Scientist: The target is a GRAM domain-containing protein from Shewanella: MATEYIRSTHAIVHKGMARADGRLTLTEEALCFEPLNKGFGLGPYRLPLGDIIKVETYSLPPFIPEGIKVSLSDGSYRRFVMMDAQGWARLLQETLGA

The starting binder is a nanobody, numbered sequentially along its chain: EVQLQASGGGLVQAGGSLRLSCAASGSNSDILGWAWYRQSPGKERELVAKSYDGSITYADSVKGRFTISNDAAKNTVDLQMNSLKPEDTAVYYCNALVFYYDDGDDYDESVWGQGTQVTVSS

Computed backbone of the complex, before any changes:
Amino acid sequence: MATEYIRSTHAIVHKGMARADGRLTLTEEALCFEPLNKGFGLGPYRLPLGDIIKVETYSLPPFIPEGIKVSLSDGSYRRFVMMDAQGWARLLQETLGA
Amino acid sequence: EVQLQASGGGLVQAGGSLRLSCAASGSNSDILGWAWYRQSPGKERELVAKSYDGSITYADSVKGRFTISNDAAKNTVDLQMNSLKPEDTAVYYCNALVFYYDDGDDYDESVWGQGTQVTVSS
């Protein structure tokens, strides 16, 4: 089974003090995070596009670099730091609005 | 929730020293990092020193003269400022990255203290 993707990047997922490097991939159906080291317990994550209600850029300088905050329908959220966070946010917003 | 209180500013002659201190109060939280910023009139706030994730960073203009240190047990951060110059005159602000525990929905935020004036006379 081949999964075509729209965009993929190296990203760091953040949850409190915990952080994990991995690959963030947007497909037509989901936003997926695959950690480089599965032993950290942060991921993998699969966020179906239908569950995502908001995407916005996010940073807490000087500590946390720019990334995105993805809000889910169950009231939870995921935060990812990556290059071109603004481009990612726009892409996701367009994909959800289409 | 978490509040930061900075102190230790004042008037000092060039070549002198000051020690700024910032204390955090609040509960159900951890301080993940500390920073000191300063702002001179007509300029944007600039990062002076940061302690985060096991690393310390200084602005080039203060390296070798300023030292950031923190006390995790007291939830305080200090900025020791030596060999002060007139160009160090500014309002200094402490800033902290705070992690709040909320069962299943923990979050962090940036919290700022009130400024403390440092004036270095020539």

Where do they meet?

Colleague: The nanobody's A35, Y37, L47, K50, Y52 and L97 surround a hydrophobic target loop, L60 to I64. Its CDR loops also reach target G16 and M17, and the strand residues R19, Y77 and R79. Every structure and binding verdict here comes from computation, not experiment.

Scientist: The first step is N95->R, in CDR3, where asparagine only grazes target P61, P62 and F63. Is predicted binding lower or higher?

Colleague: Essentially the same, so the starting design remains the running best. Binder R95 and S110 both hydrogen-bond to the target's P61 backbone; the cost of partly burying a charge may cancel the gain.

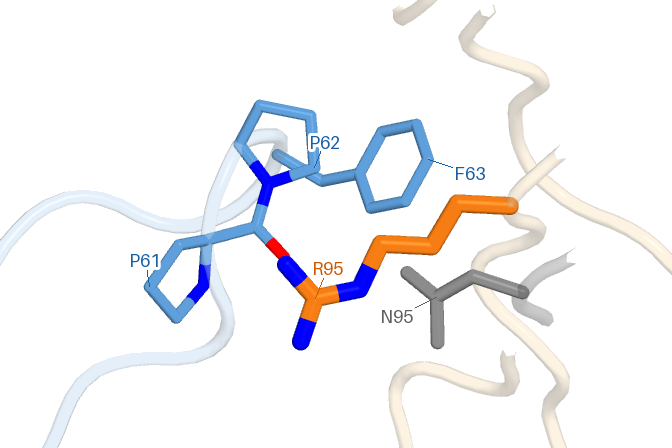
N95->R beside target P61, P62 and F63, with the old side chain gray, the new one orange and target residues blue. Dashes in these pictures mark polar contacts in a single prediction; the text goes by what most predictions agree on, which may be fewer bonds.

Scientist: Suppose D53->Y, D102->V and D108->Y come together. Only D108 has steady contacts: a hydrogen bond to target Y58, packing against L60 and a salt bridge with R79. What happens?

Colleague: Predicted binding improves, making this the running best. In CDR2, Y53 lies against target M17 and R19 and hydrogen-bonds to M17's backbone. In CDR3, Y108 meets target L60 and R79 and bonds to G16's backbone, while V102 finds no steady partner. The tyrosines plausibly help by combining broad packing with hydrogen bonding, but no edit is isolated.

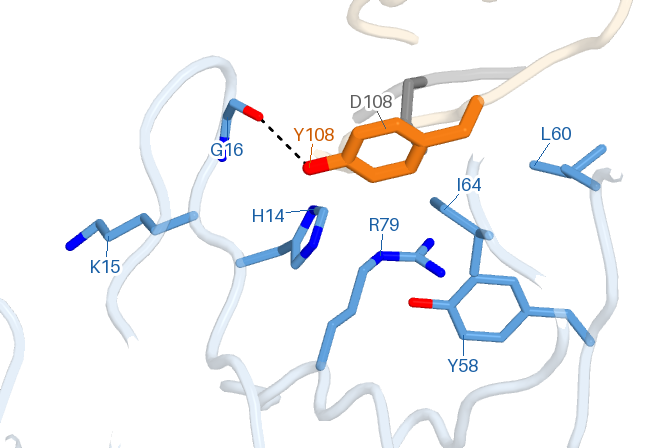
D108->Y near target G16, Y58, L60 and R79.

Scientist: Would Y108->W, replacing that tyrosine and its bond to target G16, make binding worse or better?

Colleague: Worse, by prediction. Tryptophan touches target H14, Y58, L60, I64 and R79 but lacks the backbone bond. Wider packing apparently cannot replace it.

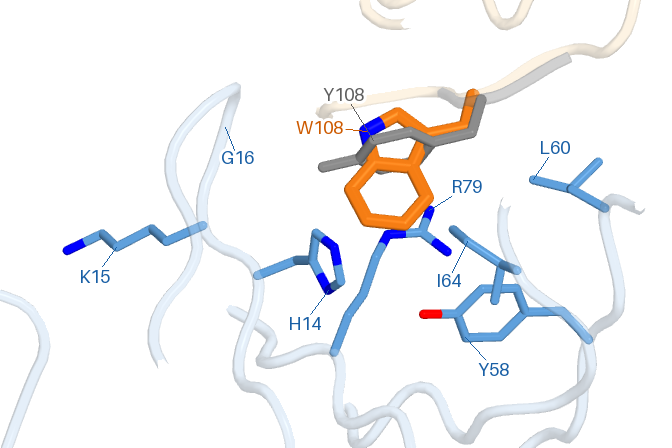
Y108->W among target H14, G16, L60 and R79.

Scientist: In CDR1, L32 rests against target M17. Is L32->W a help, a hindrance or neither?

Colleague: A large predicted hindrance. No reliable bound arrangement emerges, so I can only infer that tryptophan is too bulky here.

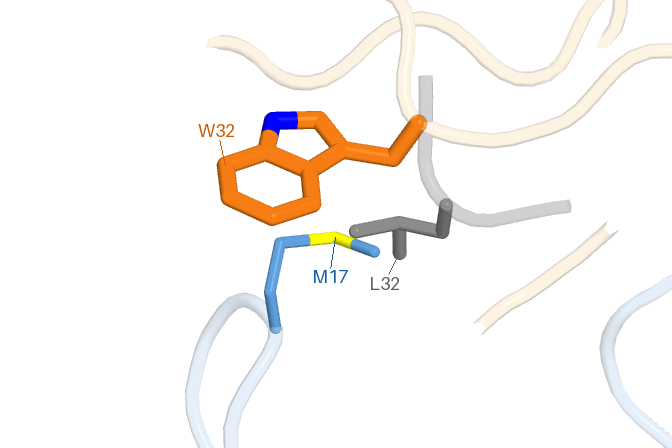
L32->W beside target M17.

Scientist: In CDR3, D106 hydrogen-bonds to target G16 and Y77, packs against Y77 and pairs with R79's charge. Its backbone also bonds to Y77 and R79. Is binding lower or higher after D106->N?

Colleague: Much lower in the model. Only the backbone bond to target Y77 survives. Asparagine is nearly the same size, so the network probably depends on aspartate's charge and its two accepting oxygens.

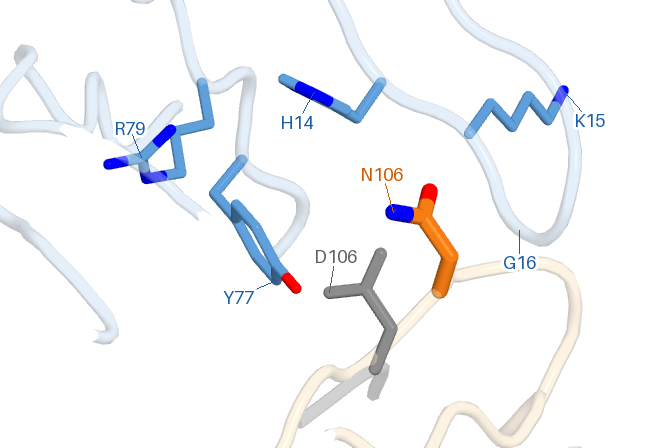
D106->N near target G16, Y77 and R79.

Scientist: Suppose Y108->V replaces the tyrosine touching target G16, L60 and R79. What follows?

Colleague: Binding is expected to weaken greatly, and the complex becomes uncertain. Valine probably lacks both the reach and the polar tip needed here.

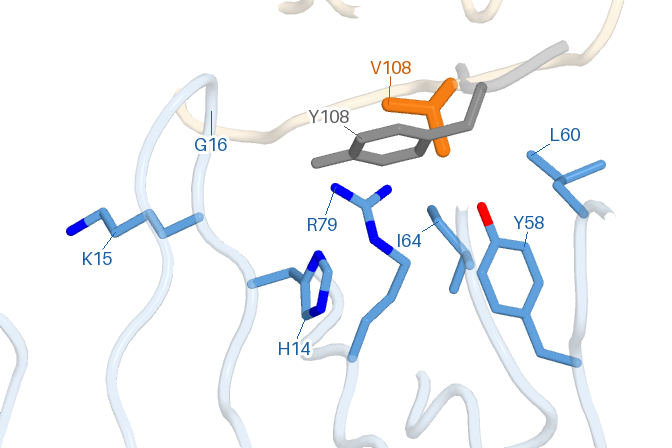
Y108->V near target G16, L60 and R79.

Scientist: In CDR2, Y52 leans on target F63. Would Y52->I be worse or better?

Colleague: Worse, as computed. Isoleucine still touches target F63, but binder K50 loses that contact, and binder Y53 loses its bond to target M17. The ring may help position its neighbours.

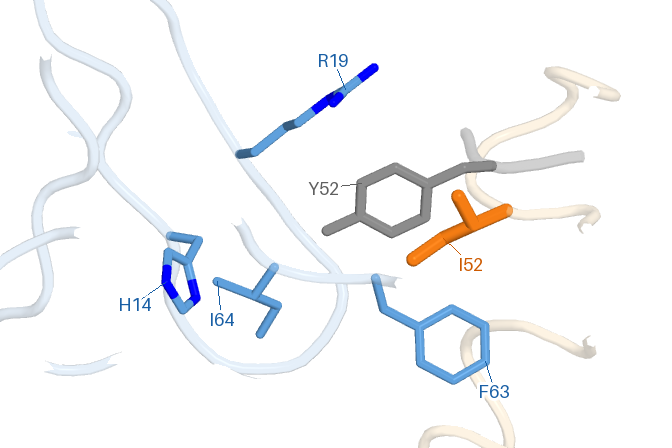
Y52->I near target R19 and F63.

Scientist: What is your verdict on L32->F, N95->D and D105->E together? L32 touches target M17, N95 skims the hydrophobic loop, and D105 touches target Y77.

Colleague: A predicted hindrance. F32 and E105 keep those contacts, E105 adds a salt bridge to target K69, and D95 remains marginal. The contacts don't explain the decline or single out an edit.

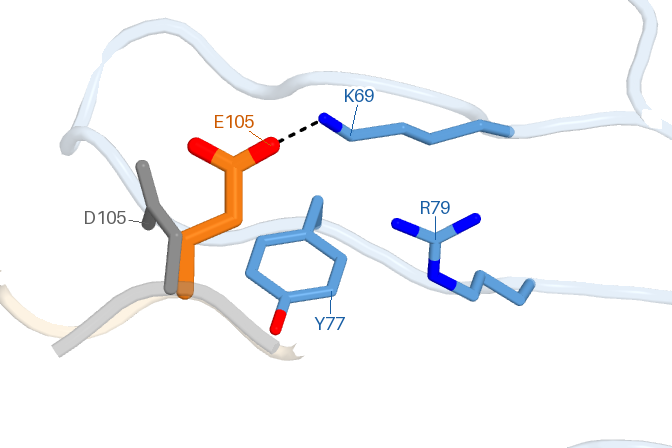
D105->E near target K69, Y77 and R79.

Scientist: In CDR3, F99 covers target G16 and M17. Is binding lower or higher after F99->V?

Colleague: Predicted higher, and this becomes the running best. Valine keeps only the contact with target G16, which binder Y101 and D106 now also pack against. A smaller side chain may let CDR3 settle closer.

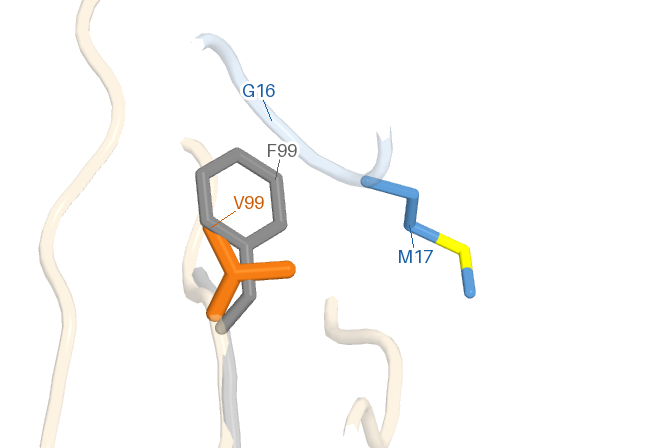
F99->V beside target G16 and M17.

Scientist: Suppose a step combines Y52->L, V99->P and Y101->F. Y52 touches target F63, and the other two touch target G16. What happens?

Colleague: Predicted binding weakens sharply, with no dependable placement of the binder. Proline could distort CDR3, and losing the ring at 52 could hurt again, but the effects cannot be separated.

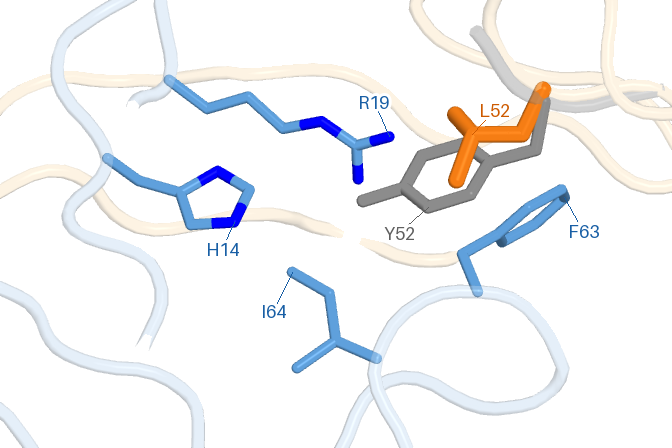
Y52->L near target R19 and F63, with the variant laid onto the earlier design's pose.

Scientist: Would Y101->W alone, at that contact with target G16, be worse or better?

Colleague: Neither, by prediction, so tyrosine stays. Tryptophan keeps the contact, and binder V99 reaches target M17. Either ring seems to serve.

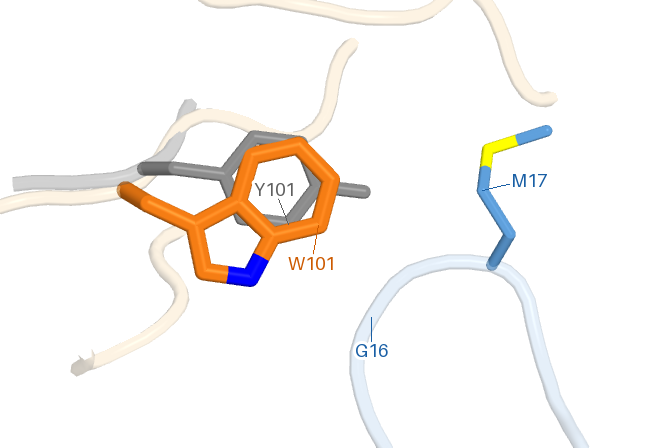
Y101->W beside target G16 and M17.

Scientist: Do D30->G, A35->P and Y108->R together help or hinder? D30 touches target M17, A35 meets target P62 and F63, and Y108 now lies against target H14 and R79 while bonding to G16.

Colleague: They greatly hinder predicted binding, leaving no trustworthy complex. Arginine might repel target R79, or proline might strain the binder's backbone; neither is tested alone in this step.

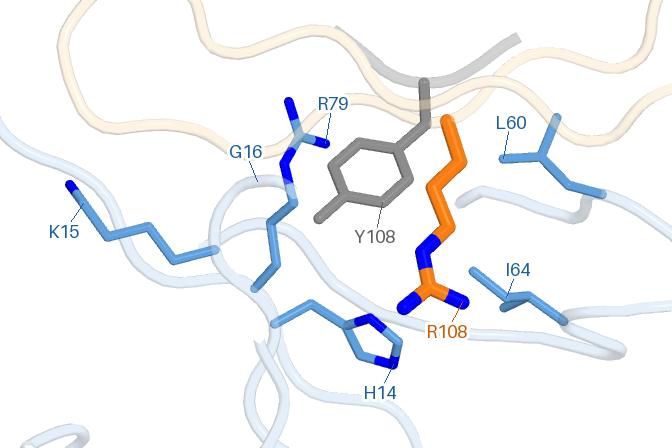
Y108->R near target H14, G16 and R79, with the variant overlaid on the earlier design's pose.

Scientist: In CDR1, W34 hardly reaches target F63. Is binding lower or higher after W34->L?

Colleague: Far lower, as modelled. Leucine is equally peripheral, yet binder D106 loses its salt bridge to target R79, a hydrogen bond to Y77 and its packing on G16, while picking up K15. Tryptophan probably supports the nanobody's fold and, through it, CDR3.

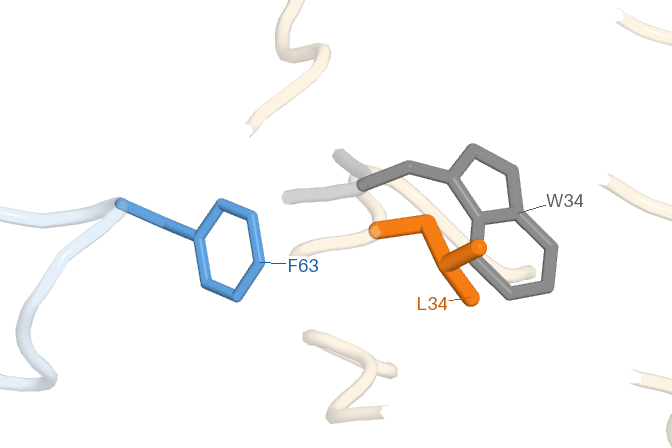
W34->L beside target F63.

Scientist: Suppose A35->P comes alone, where alanine sits against target P62 and F63. What happens?

Colleague: Expected binding weakens greatly. Proline keeps both contacts, but binder Y37 loses target P62, binder K50 loses its bond to that residue's backbone, and binder L97 loses target I64. Despite gains elsewhere, proline seems to distort the surface cradling the loop.

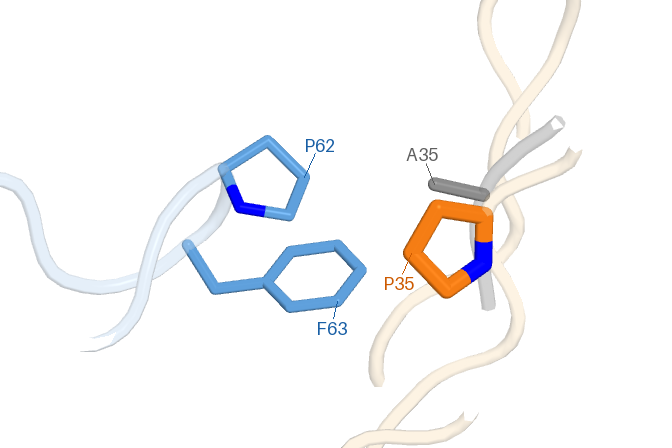
A35->P beside target P62 and F63.

Scientist: Would L32->F, Y52->K and Y107->E together be worse or better? L32 touches target M17, Y52 touches target F63, and Y107 just brushes target R79.

Colleague: Far worse, by prediction. F32 keeps its contact and E107 gains a salt bridge to target R79, but K52 scarcely reaches target F63. Binder K50 and Y53 lose the same contacts as with Y52->I, and binder D106 loses a bond to target Y77. That suggests the missing ring at 52 contributes, without proving it.

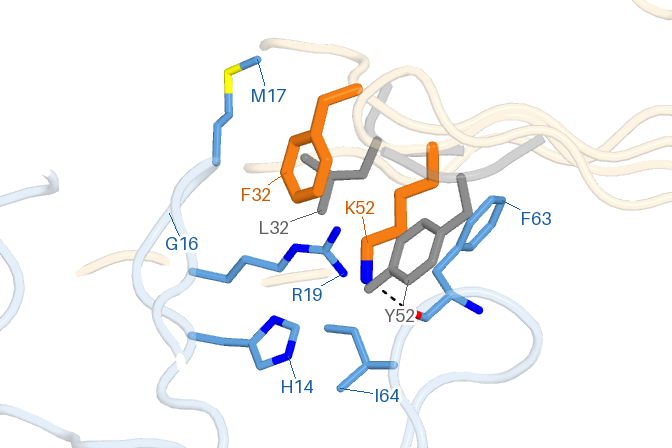
Y52->K and L32->F near target M17, R19 and F63.

Scientist: In CDR1, G33 makes only glancing contact with target F63. Is G33->W a help, a hindrance or neither?

Colleague: A severe predicted hindrance, with no convincing docked structure. There may be no room for a large side chain, or the backbone may need glycine's freedom.

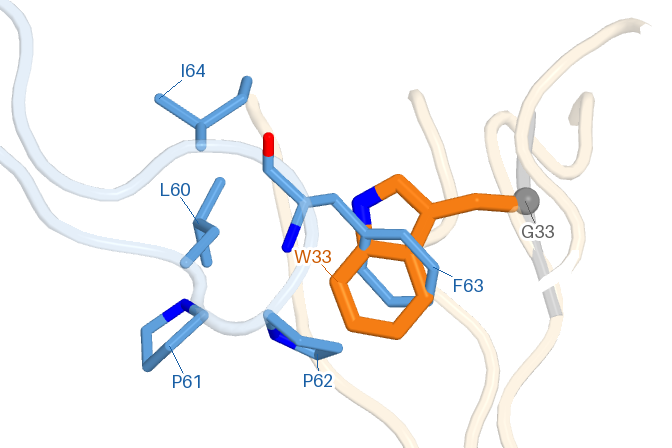
G33->W near target L60 to I64, with the variant placed on the earlier design's pose.

Scientist: Y108->D restores the starting residue where tyrosine contacts target H14, G16 and R79. Is binding lower or higher?

Colleague: Predicted lower. Aspartate forms salt bridges with target R19 and R79 and touches I64, but the bond to G16 goes. So do binder Y53's bond to target M17 and one from binder D106 to target Y77. Tyrosine apparently organizes this region better than the added charge pairs do.

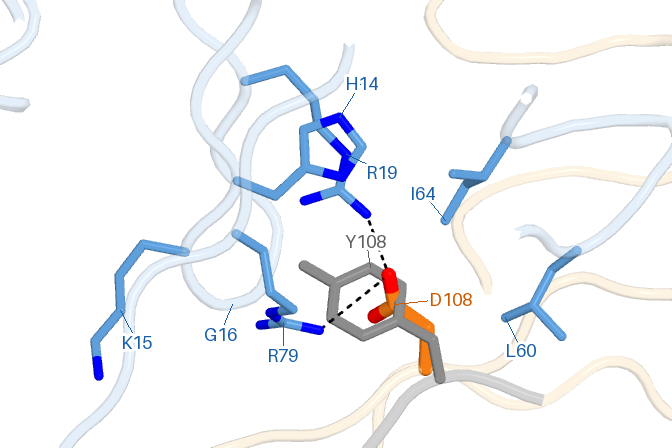
Y108->D among target G16, R19, I64 and R79.

Scientist: Suppose S110->T is introduced in CDR3, where serine skims target L60 and P61. What happens?

Colleague: Predicted binding improves, giving a new running best. Threonine packs against target L60 and F63; its extra methyl group probably fills a small gap beside the loop.

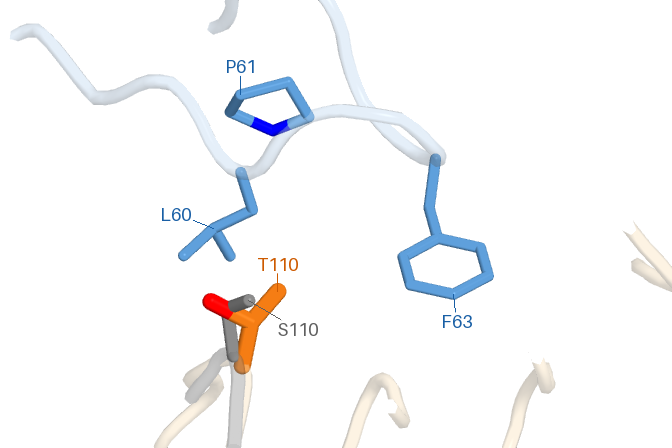
S110->T near target L60, P61 and F63.

Scientist: Which design is best overall?

Colleague: The one carrying D53->Y, F99->V, D102->V, D108->Y and S110->T. Its interface is confidently modelled, and it is predicted to bind far better than the start: EVQLQASGGGLVQAGGSLRLSCAASGSNSDILGWAWYRQSPGKERELVAKSYYGSITYADSVKGRFTISNDAAKNTVDLQMNSLKPEDTAVYYCNALVVYYVDGDDYYETVWGQGTQVTVSS

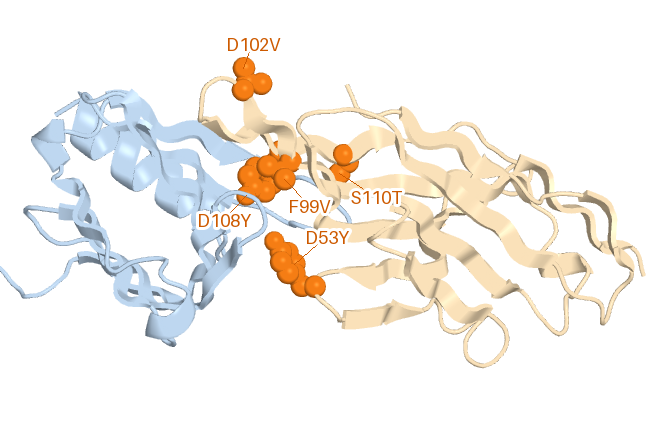
The final complex, with the target pale blue, the binder pale orange and side chains that differ from the start as orange spheres.

Scientist: So what does this target want from a binder?

Colleague: The predictions favor a close-fitting cradle for its hydrophobic loop: the binder's small A35, aromatic Y37 and Y52, aliphatic L47 and L97, methyl-bearing T110, and K50 for a backbone hydrogen bond. Around target G16 and M17, they favor the binder's moderately sized L32 and V99, an aromatic at 101, and tyrosines at 53 and 108 that both pack and bond to the target's backbone. Target Y77 and R79 are best served by aspartate at binder position 106.

They disfavor tryptophan at binder positions 32 and 33, proline at 35, neutralizing D106, and replacing Y52 or Y108. Binder G33 and W34 are worth keeping even though they hardly touch the target, and extra salt bridges look like a poor trade for the existing packing and hydrogen bonds.